Stepwise replacements in an antibody Fv against a plant LYR protein

The target was a Complex 1 LYR protein domain-containing protein from Pentapetalae, possibly a single domain of it: MQKAIGAYREVLRLVRRLPKDSRPYYAKYARENFVNYREIDSNDPNALQELLQRTYNHSLWVLKKYSVDQSAADRLKNICSD

The starting Fv, with heavy (HC) and light (LC) chains each numbered sequentially, was: VH: QVQLQQSGPELVRPGASVKMSCKASGYTFDNTFAHWVKQRPGQALEWIGMIYIKNGSATLNQKFRGKATLNVDKSSNTAYMQLSSLTSEDSAVYYCARSNDPFAYWGQGTTLTVSS VL: DIQMTQSPASLSASVGETVTITCRASENVAVYVTWYQQKQGKSPQLLVYNGAPLGEGVPSRFSGSGSGTQFSLKINSLQPEDFGGYFCQHHYKSPRTFGGGTKLEVK

A model of the two together, with the target as the first chain:
Amino acid sequence: MQKAIGAYREVLRLVRRLPKDSRPYYAKYARENFVNYREIDSNDPNALQELLQRTYNHSLWVLKKYSVDQSAADRLKNICSD
Amino acid sequence: QVQLQQSGPELVRPGASVKMSCKASGYTFDNTFAHWVKQRPGQALEWIGMIYIKNGSATLNQKFRGKATLNVDKSSNTAYMQLSSLTSEDSAVYYCARSNDPFAYWGQGTTLTVSS
Amino acid sequence: DIQMTQSPASLSASVGETVTITCRASENVAVYVTWYQQKQGKSPQLLVYNGAPLGEGVPSRFSGSGSGTQFSLKINSLQPEDFGGYFCQHHYKSPRTFGGGTKLEVK
Repeated sequence: MQKAIGAYREVLRLVRRLPKDSRPYYAKYARENFVNYREIDSNDPNALQELLQRTYNHSLWVLKKYSVDQSAADRLKNICSD
Repeated sequence: QVQLQQSGPELVRPGASVKMSCKASGYTFDNTFAHWVKQRPGQALEWIGMIYIKNGSATLNQKFRGKATLNVDKSSNTAYMQLSSLTSEDSAVYYCARSNDPFAYWGQGTTLTVSS
Repeated sequence: DIQMTQSPASLSASVGETVTITCRASENVAVYVTWYQQKQGKSPQLLVYNGAPLGEGVPSRFSGSGSGTQFSLKINSLQPEDFGGYFCQHHYKSPRTFGGGTKLEVK
């Protein structure tokens, strides 16, 4: 849970690097990703790591789409790593 | 370039076990999942389960508990699936896939034929 | 388990036409639907993931849309290489499930 909160906060910081008119969409996207985690089966030993992995991968794609240097996601990479 | 190489076709008798492999080449990241998928003609694809390469933690579809066992050899970047107590219903093409950047690489498939 | 209902099951179209394939999830899956193309005898290939982003090297004539329970794959200006099988998959939670597929055939 603590890693998921940290990843969510970091994604929101990355959203601020996007063009102003795209930020509401990606903030909503991030929120839905992490709100739904609370409903994921706690008996799945891979649920957290899968959430962290897809969060990082999607963030890289968004940064590339908007020509933001992918090194901006280095903190997120560290949070999402084991 | 990332490639997933699966083991060759298998012809086995009912009641036996078989172990398939899926080796990734082109990178060595271990913070990814390997997935296994069953495909029979005329039926929807079925997700068997996934395994986290770094620590070998597996999540199985409940439908395949007792049937499939997933393992990984991290040093060779190879995922394994064993199918036990084989019946004709297990005859299918089995795919591995890796969900890393940008999400899925698929192996070429392993054809399993279970016949008496 | 979340069911993915894909339609149509088969579709005939000509080169140059635009087609749309849909998937409905039985429960909210947020954006976590992926679309694949599969040619006969070949492994699946990623087209669209997380509802909209295109896979690496996927032509821009492919587009995905949707969230929640309703998802679409649109193919603009069909090319000869686009005929084949298509299916959706959710990866919102375990177990993952697939749509029944769509066979796209040349008219």

All structures and effects reported here were predicted rather than measured, and real binding may differ.

The first step was LC R96K, in CDR-L3, where the arginine formed a salt bridge with target Glu50. The replacement was predicted to improve binding and gave the new working design. Lysine kept the bridge, and HC Asp101 came to rest against target Arg54. The smaller charged group may have let neighboring loops settle closer.

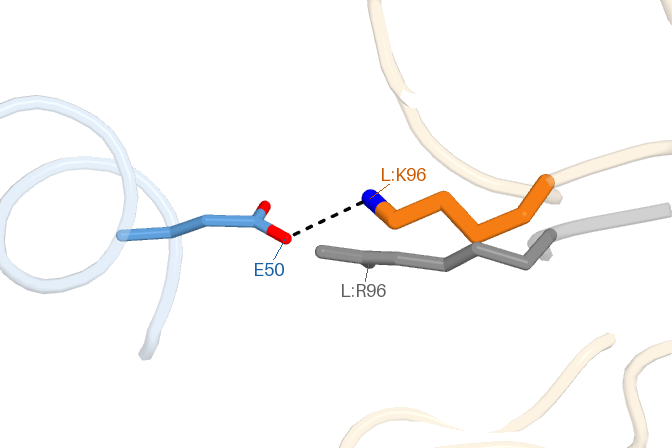
LC R96K beside target Glu50, with the old side chain in gray, the new one in orange and the target in blue. Only one of the repeated predictions is pictured each time, with dashes for its possible hydrogen bonds; the description keeps to bonds found in a majority of the models.

HC Y52D changed a CDR-H2 tyrosine that lay against target Gln49 and Asp82 and hydrogen-bonded to the latter. Binding was predicted to be impaired, and the tyrosine stayed. Aspartate only grazed target Asn46 and Gln49, while HC Lys54 lost its packing and salt bridge with Asp82. The short side chain probably could not span the gap that the ring had filled.

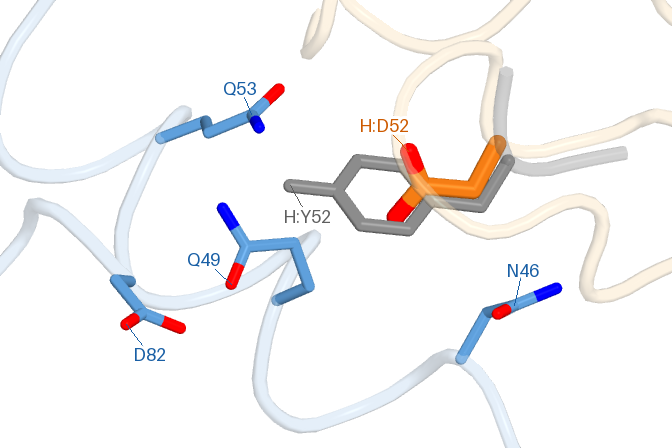
HC Y52D with target Asn46, Gln49, Gln53 and Asp82.

In CDR-H3, HC D101E lengthened an aspartate that rested on target Arg54. Predicted binding was essentially unchanged, so the replacement was not kept. Glutamate preserved the contact and added a hydrogen bond to the Arg54 backbone, which apparently contributed little.

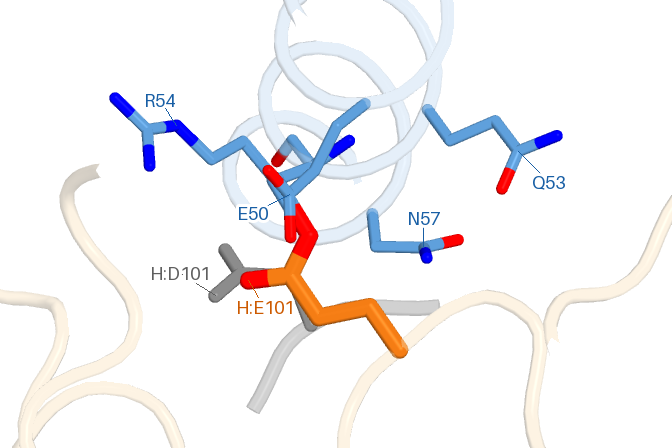
HC D101E with target Glu50, Gln53, Arg54 and Asn57.

The next step, HC F33T, replaced a CDR-H1 phenylalanine lying across target Asn46, Gln49 and Glu50. It was predicted to impair binding severely and was discarded. The Fv could no longer be placed reliably on the target, suggesting that threonine was too small to substitute for the ring's broad surface.

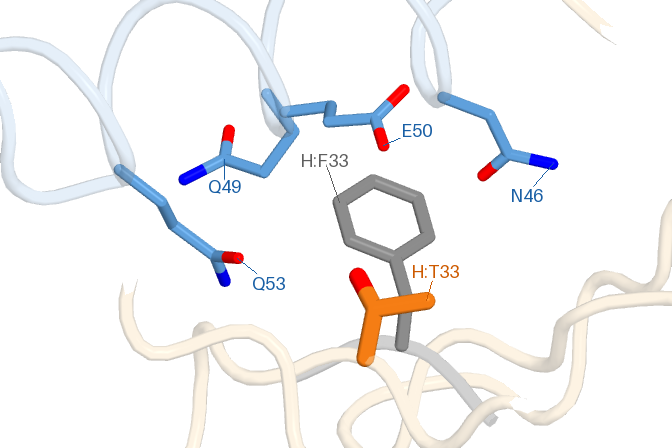
HC F33T with target Asn46, Gln49, Glu50 and Gln53.

HC F33E + LC Y32W + LC P53F altered the same phenylalanine, a CDR-L1 tyrosine touching target Arg54 and a CDR-L2 proline touching target Trp61. A large impairment of binding was predicted, and none was retained. The binding orientation became uncertain. Exchanging the HC Phe33 ring for an acid near target Glu50 could have been enough, although the light-chain effects could not be separated.

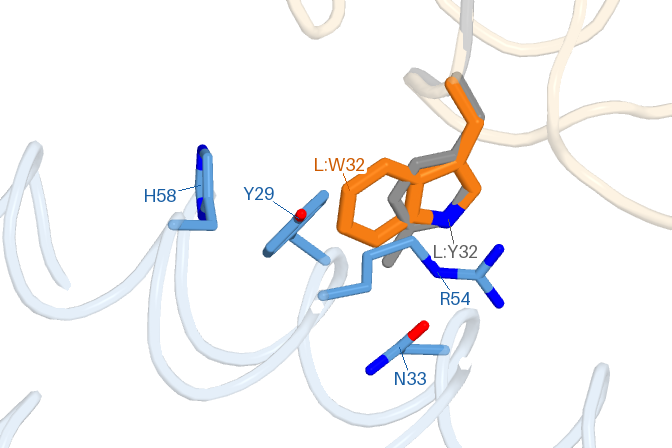
LC Y32W, overlaid on the earlier design's pose, with target Tyr29, Asn33, Arg54 and His58.

HC T32D + HC S57T + LC H91Q followed. HC Thr32 had no stable contact, HC Ser57 in CDR-H2 hydrogen-bonded to target Asn46 through both side chain and backbone, and LC His91 in CDR-L3 made a backbone hydrogen bond to target Arg54. The set left predicted binding about the same and was not adopted. Both backbone bonds survived, HC Thr57 packed against target Pro45 and Asn46, and HC Asp32 brushed target Gln53. Any benefit may have been offset as HC Lys54 lost its bridge to target Asp82 and LC Lys96 approached the like-charged Arg54.

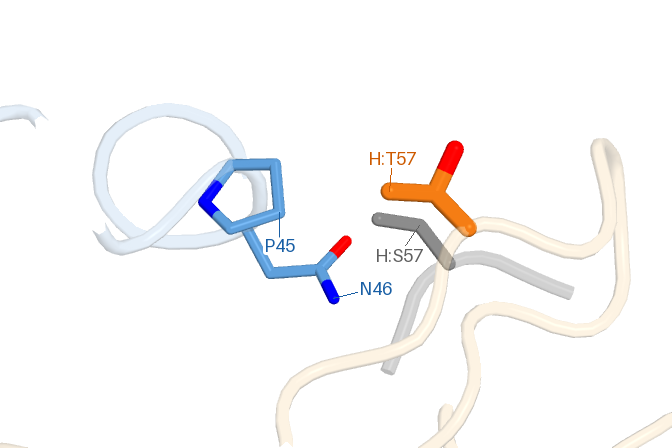
HC S57T with target Pro45 and Asn46.

HC F33V + HC S57P + LC Y92A replaced the ring over target Asn46, Gln49 and Glu50, the serine bonded to Asn46, and a CDR-L3 tyrosine resting on target Asn36. This combination was predicted to impair binding greatly and was dropped. No dependable arrangement of the complex emerged. Loss of HC Phe33 was again a plausible cause, though proline also lacks the hydrogen-bond donors of serine.

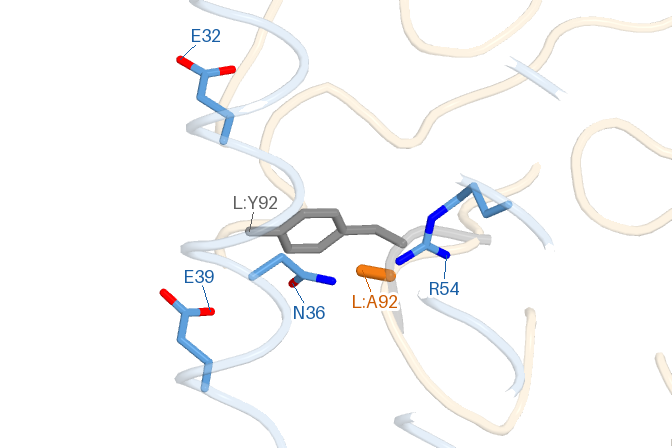
LC Y92A with target Glu32, Asn36, Glu39 and Arg54.

HC F33R placed a long, positive side chain where the phenylalanine met target Asn46, Gln49 and Glu50. Predicted binding was heavily impaired, and the working design stood. Although arginine could in principle pair with Glu50, the complex had no well-defined orientation. The site seemed to need a flat, nonpolar ring more than length or complementary charge.

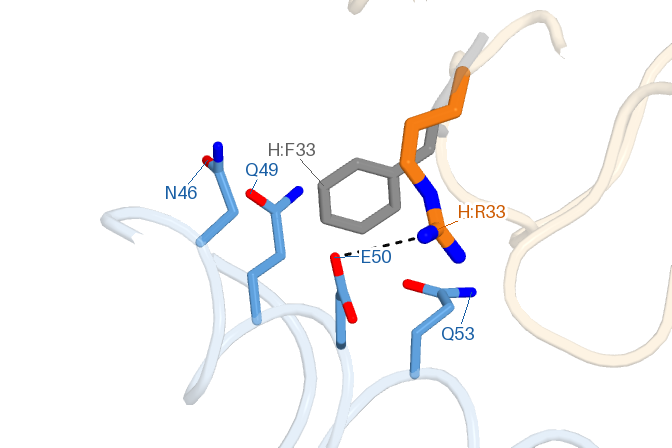
HC F33R with target Asn46, Gln49, Glu50 and Gln53.

HC N100S shortened a CDR-H3 asparagine that touched target Gln53. No appreciable change in binding was predicted, and asparagine was retained. Serine made no lasting contact, implying that this interaction carried little weight.

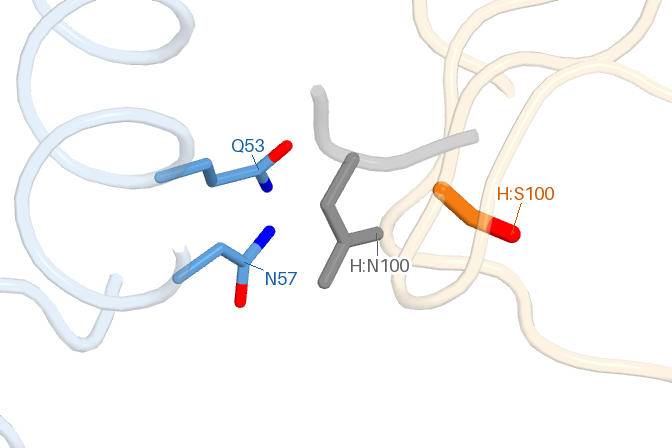
HC N100S with target Gln53 and Asn57.

In HC Y52T + LC P53A + LC Y92E, the original residues contacted target Gln49 and Asp82, Trp61, and Asn36, respectively. The step was predicted to impair binding and was not carried forward. HC Thr52 hydrogen-bonded to target Asn46, LC Ala53 still met Trp61, and LC Glu92 made a backbone bond to target Arg54. However, neither HC Thr52 nor HC Lys54 packed against Asp82, a loss that resembled the one after HC Y52D and may explain the result.

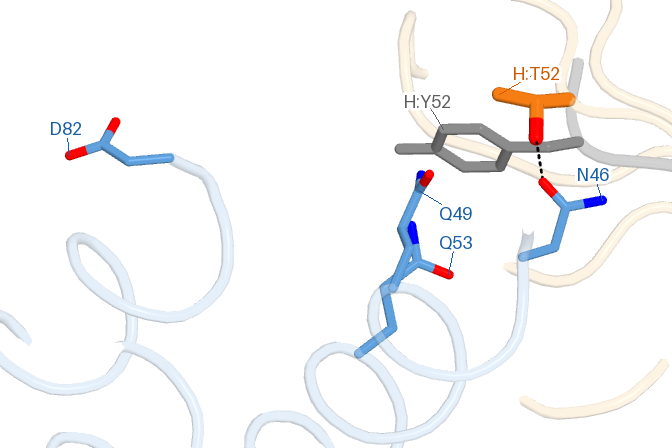
HC Y52T with target Asn46, Gln49, Gln53 and Asp82.

HC Y52V + HC S57F + HC D101Q changed the tyrosine at target Gln49 and Asp82, the serine at Asn46 and the aspartate at Arg54. The prediction was for impaired binding, so the set was discarded. HC Val52 scarcely reached Asn46, and HC Phe57 kept only the backbone bond to it. HC Gln101 stayed against Arg54 and hydrogen-bonded to target Glu50, which apparently did not make up for the CDR-H2 losses.

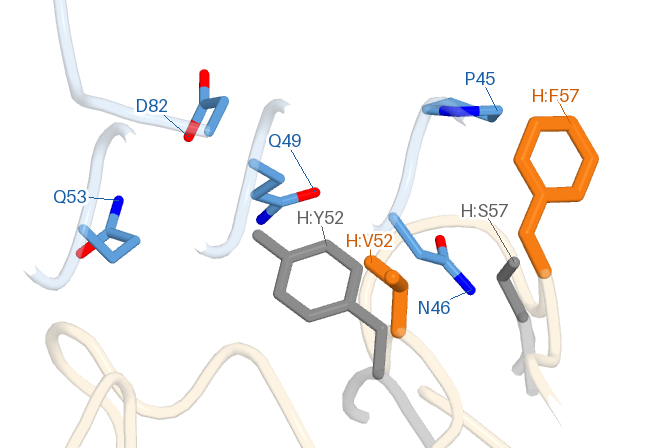
HC Y52V + HC S57F with target Pro45, Asn46, Gln49, Gln53 and Asp82.

HC Y52D + HC S57T + LC Y92Q revisited the residues contacting target Gln49 and Asp82, Asn46, and Asn36. These replacements were predicted to impair binding and were set aside. The Fv shifted, leaving HC Asp52 and LC Gln92 with only glancing contacts, although HC Thr57 packed against target Pro45 and Asn46. HC Lys54 stopped packing against Asp82, and LC Lys96 neared target Arg54. HC Y52D had been unfavorable alone and could account for the outcome.

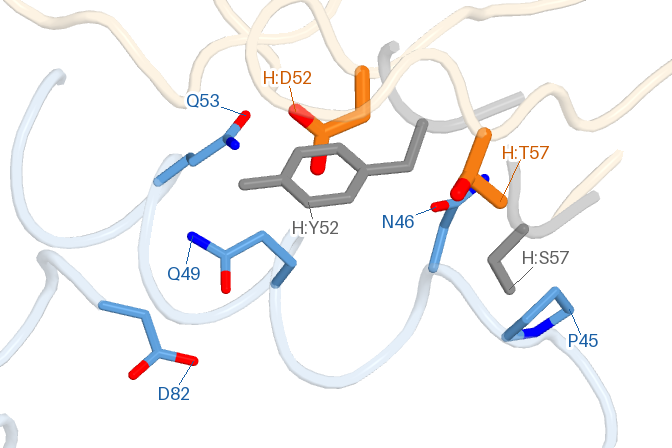
HC Y52D + HC S57T with target Pro45, Asn46, Gln49, Gln53 and Asp82.

LC K96D reversed the charge of the residue paired with target Glu50. A severe impairment of binding was predicted, and lysine remained. Aspartate found no stable partner and the Fv moved, bringing HC Met50 against target Asn46 and costing HC Lys54 its packing on target Asp82. Loss of the salt bridge and repulsion from Glu50 were the likely causes.

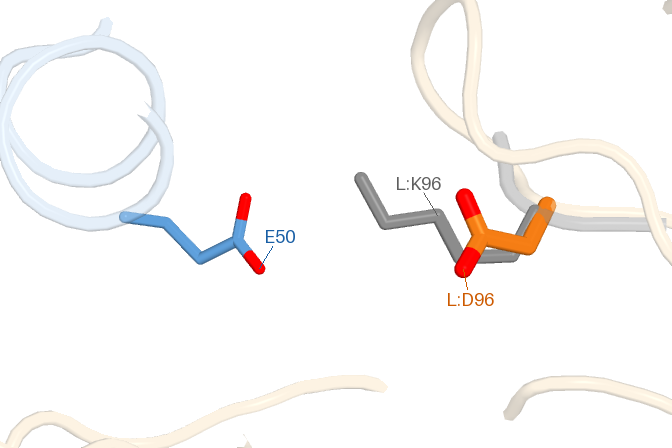
LC K96D with target Glu50.

HC D101G + LC A30I + LC P53I replaced the aspartate on target Arg54, a CDR-L1 alanine with no stable contact, and the proline on target Trp61. Together they were predicted to improve binding, and all three entered the working design. LC Ile30 reached target Tyr29, Glu32 and Asn33, LC Ile53 maintained contact with Trp61, and HC Gly101 had no steady partner. At Arg54, LC Tyr92 gained packing while LC His91 lost its backbone bond. The extra surface covered by LC Ile30 was a plausible source of the gain, but no replacement was tested alone.

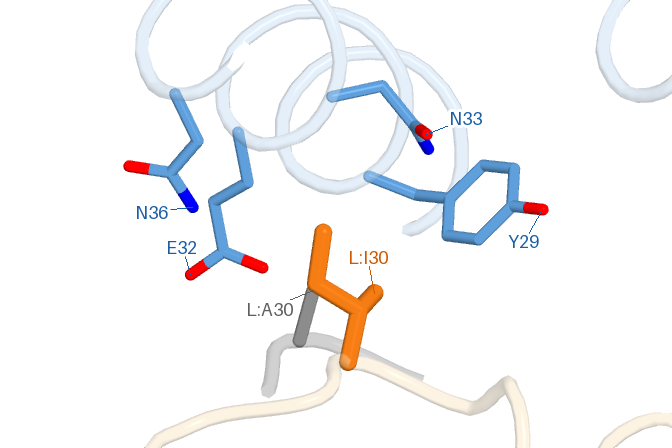
LC A30I with target Tyr29, Glu32, Asn33 and Asn36.

HC A58V + LC Y32N + LC Y92V involved a CDR-H2 alanine that skimmed target Pro45 and Asn46, and two tyrosines. LC Tyr32 packed against target Tyr29, Asn33 and Arg54, hydrogen-bonding to the first two, while LC Tyr92 packed against and bonded to Asn36 and Arg54. Predicted binding hardly changed, and the set was not kept. HC Val58 remained peripheral, LC Asn32 retained Asn33 and Arg54, LC Val92 lightly touched target Asn36 and Ile40, and LC Ile30 gained contact with Asn36. Neither ring seemed essential, though opposing effects may have canceled.

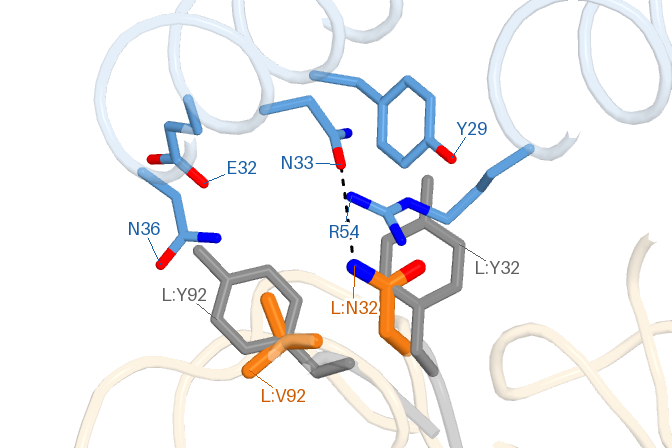
LC Y32N + LC Y92V with target Tyr29, Glu32, Asn33, Asn36 and Arg54.

LC Y92F removed only the hydroxyl from the tyrosine bonded to target Asn36 and resting on Asn36 and Arg54. The replacement was predicted to be neutral for binding and was not adopted. Phenylalanine kept the packing and the backbone bond to Arg54, so the lost bond to Asn36 appeared dispensable.

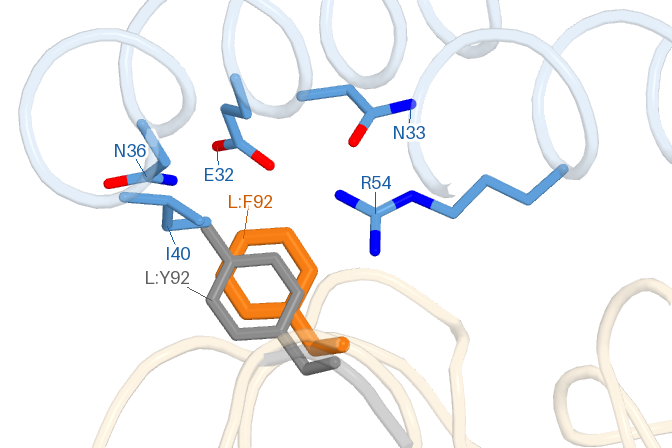
LC Y92F with target Glu32, Asn33, Asn36, Ile40 and Arg54.

HC M50Q + HC T59N + LC I30P changed a CDR-H2 methionine against target Asn46 and Glu50, a threonine hydrogen-bonded to Asp44 and Asn46, and the isoleucine on Tyr29, Glu32 and Asn33. Binding was predicted to be greatly impaired, and the working design was unchanged. HC Gln50 hydrogen-bonded to Asn46 and Glu50, and HC Asn59 to Asp44 and Asn46, but LC Pro30 only grazed Glu32. The polar contacts probably could not compensate for lost nonpolar packing, although the individual effects were unresolved.

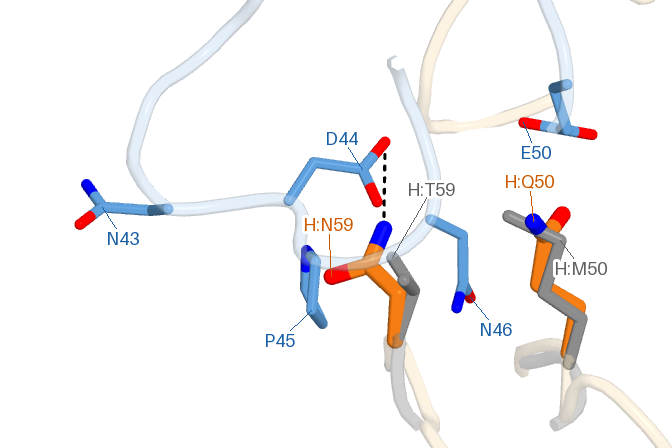
HC T59N + HC M50Q with target Asn43, Asp44, Pro45, Asn46 and Glu50.

LC Y92V was then made alone, replacing the tyrosine that packed against and bonded to target Asn36 and Arg54. It was predicted to improve binding and joined the working design. Valine kept only the backbone bond to Arg54, and LC Tyr32 lost its contacts with target Tyr29. These contact changes did not explain the gain.

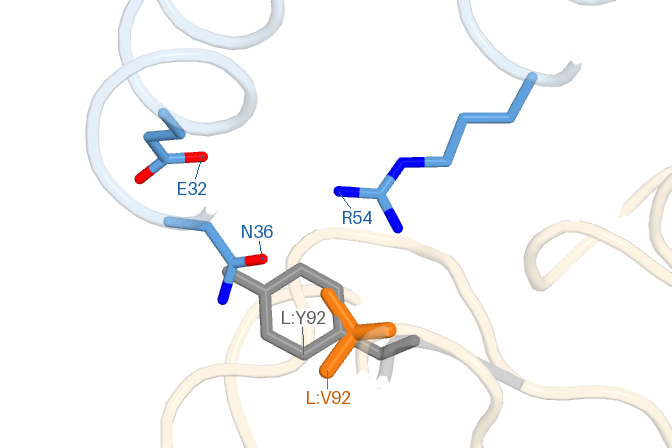
LC Y92V with target Glu32, Asn36 and Arg54.

The best design carried HC D101G + LC A30I + LC P53I + LC Y92V + LC R96K. It had a confidently modeled interface and was predicted to bind far better than the starting Fv: VH: QVQLQQSGPELVRPGASVKMSCKASGYTFDNTFAHWVKQRPGQALEWIGMIYIKNGSATLNQKFRGKATLNVDKSSNTAYMQLSSLTSEDSAVYYCARSNGPFAYWGQGTTLTVSS VL: DIQMTQSPASLSASVGETVTITCRASENVIVYVTWYQQKQGKSPQLLVYNGAILGEGVPSRFSGSGSGTQFSLKINSLQPEDFGGYFCQHHVKSPKTFGGGTKLEVK

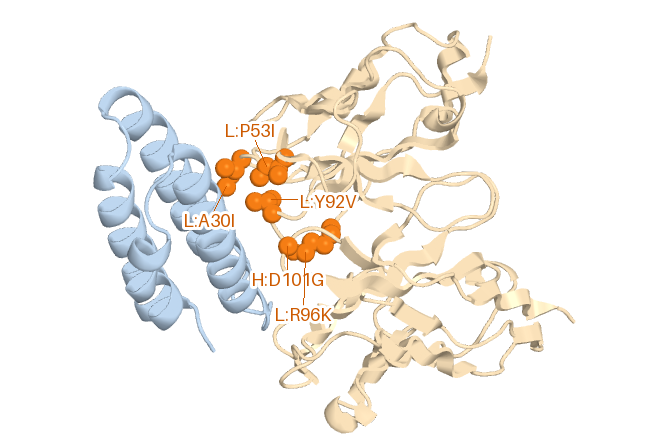
The final complex, with the target in pale blue, the Fv in pale orange and side chains that differ from the start as orange spheres.

Overall, the predictions favored a binder that surrounded target Glu50 with the aromatic ring of HC Phe33 and a positive charge at LC position 96, lysine in preference to arginine. They also favored HC Tyr52, long enough to reach target Gln49 and Asp82, with HC Lys54 pairing with Asp82. HC Ser57, HC Thr59 and LC Ser94 supplied small hydroxyl groups to target Asp44 and Asn46.

With less certainty, since they were changed in groups, nonpolar side chains were favored at HC position 50 against target Glu50, LC position 30 against target Tyr29, Glu32 and Asn33, and LC position 53 against target Trp61. Compact valine was preferred to an aromatic ring at LC position 92, while HC positions 100 and 101 tolerated change. The predictions argued against removing the ring at HC position 33 or 52, placing an acid opposite target Glu50, and counting on added hydrogen bonds to make up for lost packing.